Reshaping a minibinder against the Thoeris protein ThsB

The binder covers a surface where loops bearing an exposed tryptophan meet helices carrying methionines, lysines and a glutamate. This surface belongs to the Thoeris protein ThsB, a TIR-like domain-containing protein from Bacillota. All structures and outcomes here are computed predictions, untested by experiment.

The target sequence, possibly one domain of the protein: MGKLNVFISHRWDYPDDYERISCALDRSKYDVSDRSVESSDPLVGTMKQVTAAIKGKIDSASVILVPARPAAVTVGSMGRKEVDYALNKKKKIVAVDTGTTSSVASFWAEHAITVVSCRKDSIENVIG

The starting minibinder, 63 residues long: MSEFEKRAIKAIDRLAYFVEKGRASEELKEEADIALMYNQYKPPTEETYNTLLSLIKQFEAQQ

Predicted complex (target, then binder):
């Protein structure tokens, strides 16, 4: 039985998002291979090399977890680029409410993206 | 958050806006996408911040 490969999209200016989602995954029943980019172990190389590596991590992931905050999907936002890439590659995307208010529910619904609370049970129900 | 980091976020957001809404060659848009994705997971250094500003100037020149 293989591992479930997960990529957590996040932004350096919202560091709690990664930690909260990662913590919930650590408590889940799945054997999760976390393919995410961590600030404590950043990718090295030219900008082109780093960007290609990020895209490769998304390509290899079974599911993309995205914080359900406006910054992840607002046009002209840094987080939107990874969501757009994942949508273009037809990846499974789940939005996770990390405890911040979000008003972009129509975007998630338009793309058939499920929004769940940041709890192990909620995440488990949708990632397998 | 430092004053530099606040300034860097404004530059990132402005560049991302240009990529989505601005006029530019596909080559400039791709270069900007690369820079935006590079700066998503760590704060920009002075060097990468200057790269973001250079890209913004190139977009401004193409409007």
């Amino acid at each position: 039985m293989g591992k479930l490969n997960v990529f957590i999209s996040h932004r350096w200016d919202y560091p709690d998002d990664y930690e909260r989602i990662s913590c919930a995954l650590d408590r889940s029943k799945y054997d999760v291979s976390d393919r995410s980019v961590e600030s404590s172990d950043p990718l090295v190389g030219t900008m082109k090399q780093v960007t290609a590596a990020i895209k490769g991590k998304i390509d290899s992931a079974s599911v993309i977890l995205v914080p359900a905050r406006p910054a992840a999907v607002t046009v002209g936002s840094m987080g939107r680029k990874e969501v757009d890439y994942a949508l273009n590659k037809k990846k499974k995307i789940v939005a996770v409410d990390t405890g911040t208010t979000s008003s972009v529910a129509s975007f998630w619904a338009e793309h058939a993206i499920t929004v769940v609370s940041c709890r192990k049970d909620s995440i488990e129900n949708v990632i397998g | 958050m430092s004053e530099f980091e606040k300034r860097a976020i404004k530059a990132i957001d402005r560049l991302a806006y240009f990529v989505e809404k601005g006029r530019a060659s596909e080559e400039l848009k791709e270069e900007a996408d690369i820079a935006l994705m590079y700066n998503q997971y760590k704060p920009p250094t002075e060097e990468t911040y200057n790269t973001l500003l250079s890209l913004i100037k190139q977009f401004e020149a193409q409007q």

The binder's first helix runs from target W12 to target V75 and K81. Its second helix lies against target M47, T51 and I54 and reaches target E82. The following loop covers target W12, and the third helix touches target M47.

What happens when I9R and E20R put two arginines on the first helix? The pair ranks worse than the start and is dropped. Binder R9 gains a salt bridge to target D13, but gives up the isoleucine's contact with target W12 and sits near positively charged target R11. Binder R20 loses the glutamate's salt bridge to target K81. Either change could be the costly one.

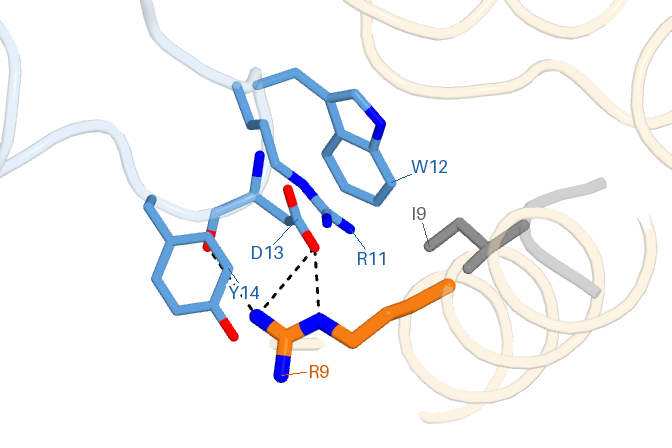
I9R beside target R11, W12, D13 and Y14, with the old side chain gray, the new one orange and target residues blue. Only one of the repeated predictions is pictured each time, with dashes for its possible hydrogen bonds; the description keeps to bonds found in a majority of the models.

How does A16M in the first helix fare with N39D in the second? The combination is predicted to be very harmful. Binder A16 originally rests against target G76 and S77, while the backbone of binder N39 hydrogen-bonds to target W12. The variant cannot be placed reliably, so there are no new contacts to explain the result. The start remains the working design.

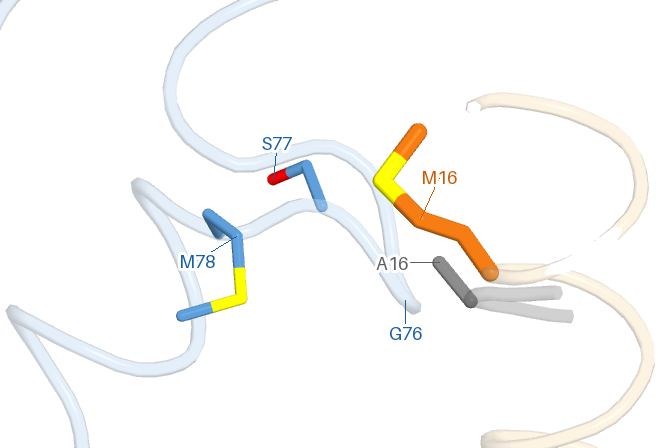
A16M with target G76, S77 and M78.

What does P43K do in the binder's loop? It is predicted to be helpful and joins the working design. Lysine lies against target W12 as proline did, and neighboring binder K42 gains a hydrogen bond to the backbone of target L43. Removing the rigid proline may let the loop settle more favorably.

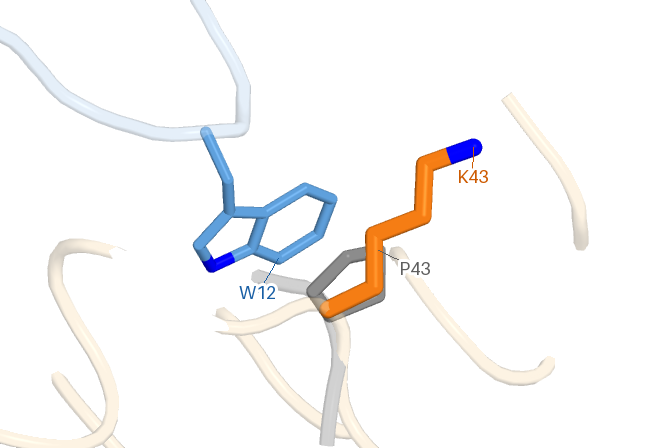
P43K next to target W12.

What comes of two methionines, I9M and Q40M? This round ranks worse and is set aside. Binder M9 keeps touching target W12 but leaves target D13. Near the end of the second helix, binder Q40 hydrogen-bonds to target E82 and the backbone of target H10. Methionine occupies the same site without those bonds, a plausible part of the cost.

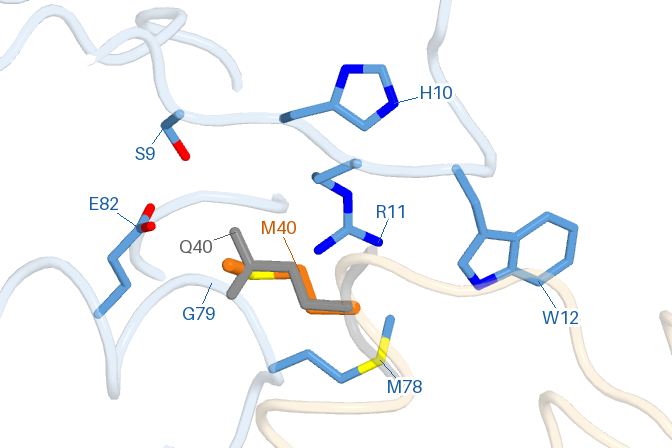
Q40M among target H10, R11, W12, M78 and E82.

How do I34L and K43E compare with the working design? They rank far worse, and neither is kept. In the second helix, binder L34 still touches target M47, K48 and T51, but its backbone hydrogen bond to that threonine disappears. Binder E43 stays against target W12, while binder E20 loses its salt bridge to target K81. The effects of altered branching and reversed charge cannot be separated.

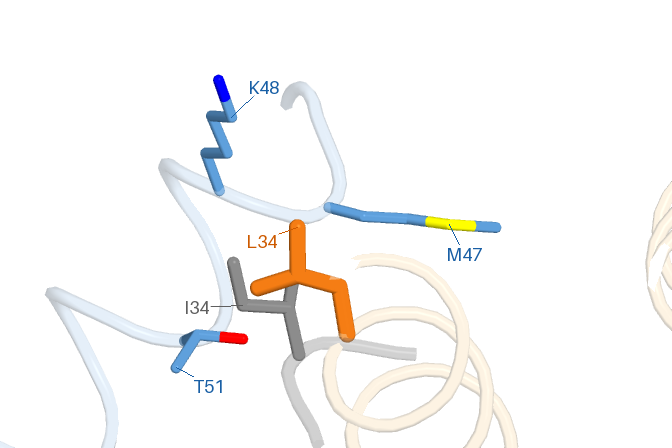
I34L with target M47, K48 and T51.

What about I34W alone? This swap is predicted to weaken binding greatly and is discarded. The tryptophan keeps contact with target M47 but trades target K48 and T51 for target L43 and V50. The backbone hydrogen bond goes and the binder shifts, suggesting that the double ring does not fit the original arrangement.

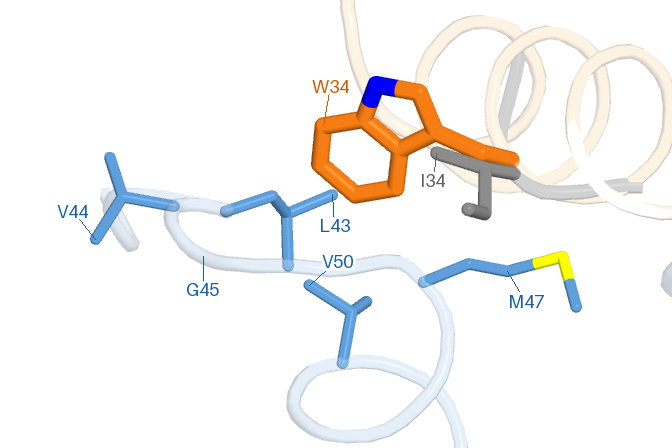
I34W near target L43, M47 and V50, with the old binder laid onto the new pose.

What follows from V19S and K21E in the first helix? The design ranks better, and both swaps carry forward. Where valine simply leaned on target K81, binder S19 hydrogen-bonds to it, a natural pairing of hydroxyl and lysine. Binder position 21 only grazes target V75 before and after, and binder Q40 gains a hydrogen bond to target S9. The new bonds may explain the gain, though neither swap is tested alone.

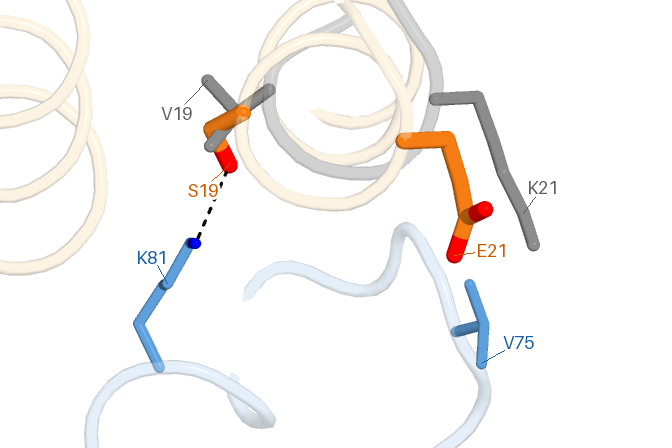
V19S and K21E with target V75 and K81.

How does the design respond to Q40I and P44L? They are predicted to be very harmful and are left out. Isoleucine preserves the backbone pairing with target W12 but cannot make the glutamine's hydrogen bonds to target S9, H10 and E82. In the loop, binder L44 lacks the proline's steady contact with target W12. Both losses may matter.

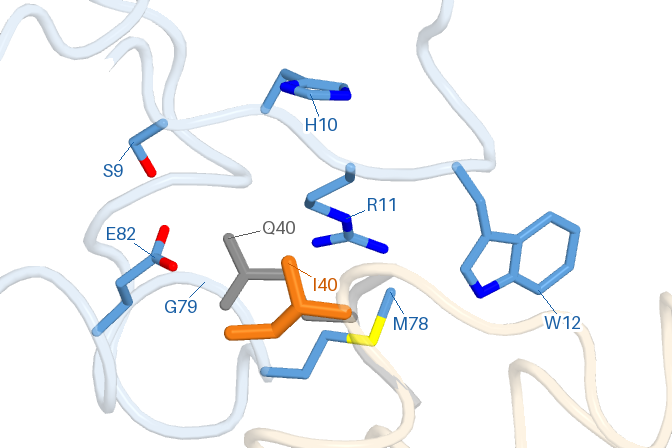
Q40I among target S9, H10, W12, M78 and E82.

What is the effect of I9L with I34Y? The pair is predicted to strengthen binding and enters the working design. Binder L9 keeps the contacts with target W12 and D13. Binder Y34 keeps those with target M47, K48 and T51, including the backbone hydrogen bond that the leucine and tryptophan variants lost. With the same partners as before, the contacts do not clearly explain the gain or show which swap supplies it.

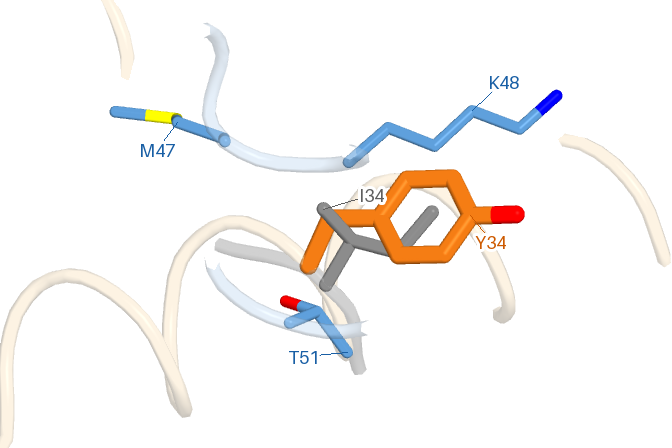
I34Y with target M47, K48 and T51.

Where do L9Y and M37Q leave the design? It ranks far worse, so both are rejected. Binder M37 had nestled among target T51, I54, K55 and E82, and binder L9 against target W12 and D13. No dependable binding arrangement emerges afterward, so added polarity at 37 and added bulk at 9 are only candidate causes.

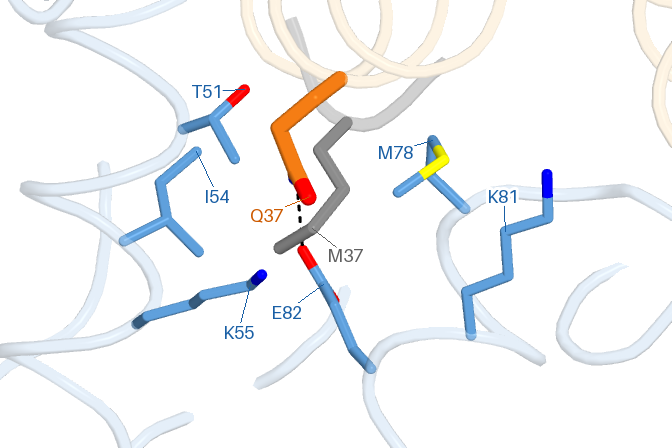
M37Q among target T51, I54, K55 and E82.

What do Y38F and K43Q do together? They are predicted to weaken binding greatly and are not retained. Binder F38 still meets target M47 and V50, and binder Q43 still meets target W12, although the backbone of binder K42 loses a hydrogen bond to that tryptophan. Such modest contact changes hardly account for so large a drop.

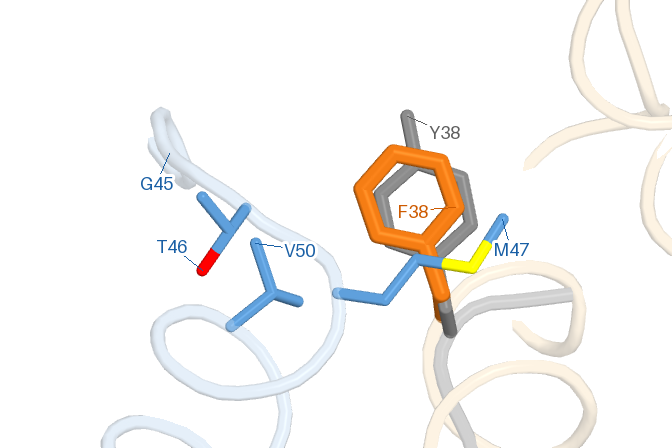
Y38F beside target G45, T46, M47 and V50.

How does S19V fare alongside M37Y? This round ranks far worse, leaving the working design unchanged. Valine gives up the serine's hydrogen bond to target K81. Binder Y37 keeps target I54 and reaches target M78, but leaves target T51, K55 and E82 as the binder moves. A rigid ring may fit poorly where flexible methionine lay.

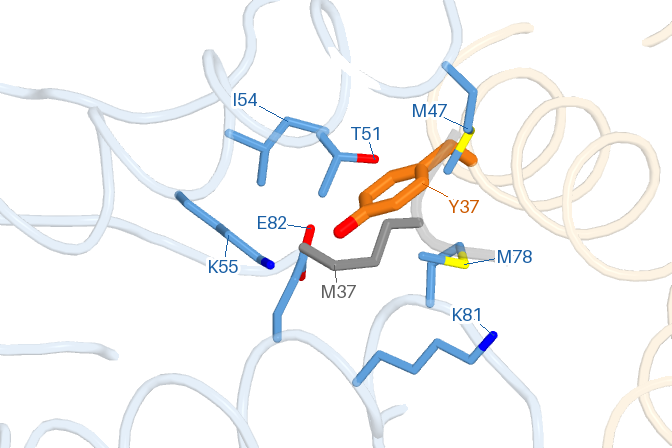
M37Y among target T51, I54, K55, M78 and E82.

What happens with D33Q and Y38M in the second helix? They are predicted to be harmful and are dropped. Neutral binder Q33 loses the aspartate's salt bridge and scarcely reaches target K81. Binder M38 keeps target V50 but exchanges target M47 for target L43, and the binder changes position. The lost charge, the lost ring or both may have helped hold it in place.

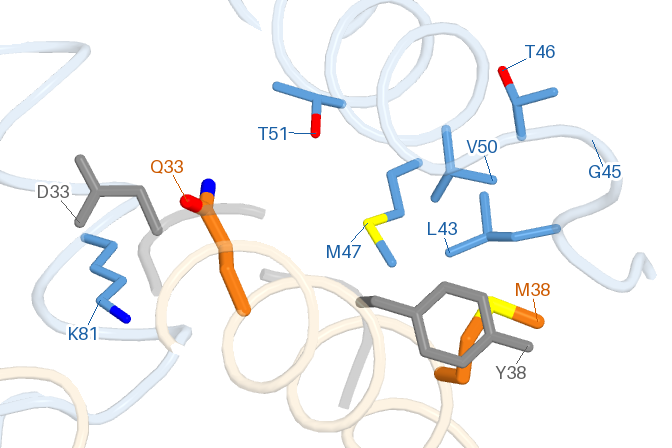
Y38M and D33Q with target L43, M47, V50 and K81.

What does Q40H do on its own? It ranks far worse, so glutamine stays. Histidine retains the hydrogen bonds to the backbones of target H10 and W12 but loses those to target S9 and E82. Methionine and isoleucine also lacked the bond to target E82, which suggests that this site needs the reach and bonding geometry of glutamine's amide.

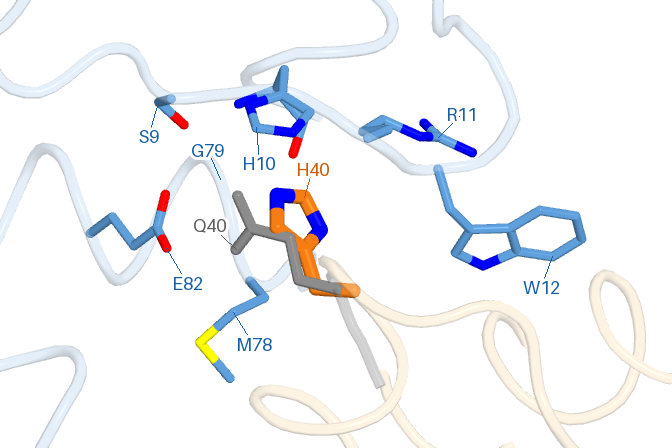
Q40H among target S9, H10, W12, M78 and E82.

How do E5D and A35V turn out? The pair ranks worse and is set aside. Binder position 5 still touches target W12, and binder position 35 still touches target M47. However, the binder's own T48 and T51 lose target M47, and binder K42 loses its backbone bond to target W12. The larger valine might hold the third helix away, though the swaps are not tested separately.

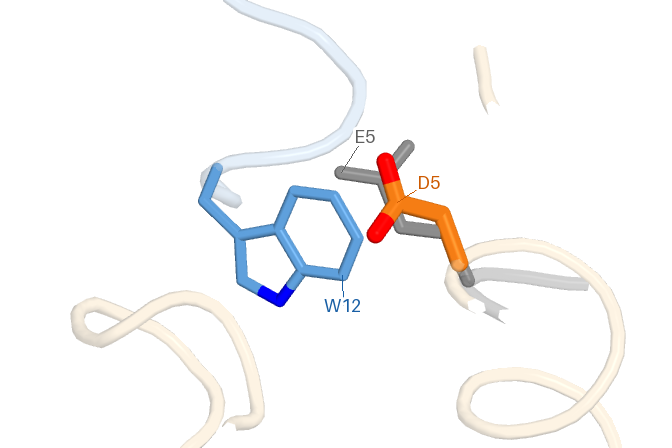
E5D next to target W12.

What does A16E bring to the first helix? It is predicted to be very harmful, and alanine stays. Glutamate still lies against target G76 and S77, but binder I12 loses target M78 and binder Y34 loses its backbone bond to target T51. Together with the earlier methionine variant, this suggests little room for a long side chain against that target loop.

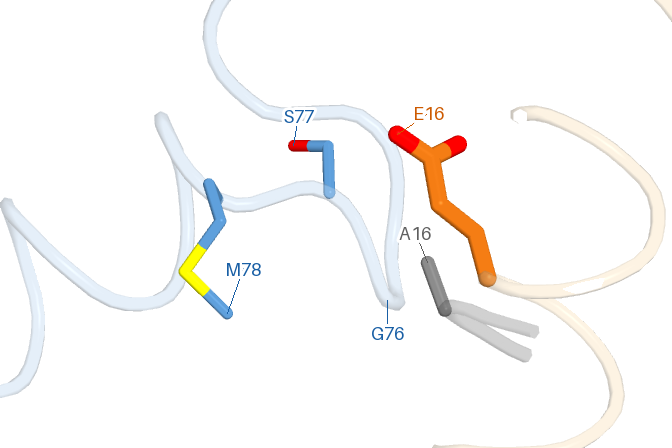
A16E with target G76, S77 and M78.

The best design overall comes from the ninth round, carries I9L, V19S, K21E, I34Y and P43K, and ranks far better than the start, with a confidently predicted interface.

Its sequence: MSEFEKRALKAIDRLAYFSEEGRASEELKEEADYALMYNQYKKPTEETYNTLLSLIKQFEAQQ

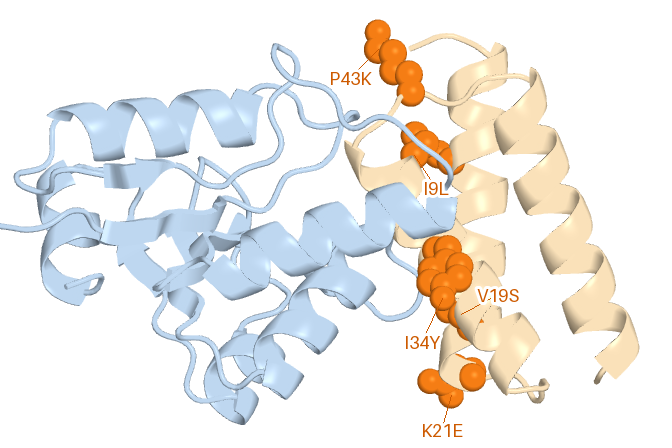
The whole final complex, with the target pale blue, the binder pale orange and side chains that differ from the start as orange spheres.

Against this target, the predictions favor a second helix that combines precise hydrogen bonding with nonpolar packing. The clearest preference is for binder Q40, bonded to target S9, H10 and E82, with binder Y41 also bonding to that glutamate. At binder position 34, tyrosine or isoleucine preserves the backbone bond to target T51. Paired swaps give less direct support for flexible binder M37 against target I54 and aromatic binder Y38 against target M47 and V50.

Around this core, the favored design offers binder S19 and D33 to target K81, keeps a small alanine at 16, and surrounds target W12 with binder L9, K43 and P44. The predictions argue against replacing binder Q40, lengthening the side chain at 16 or placing tryptophan at 34, and more tentatively against glutamine or tyrosine at 37 and the removal of acidic side chains near target K81.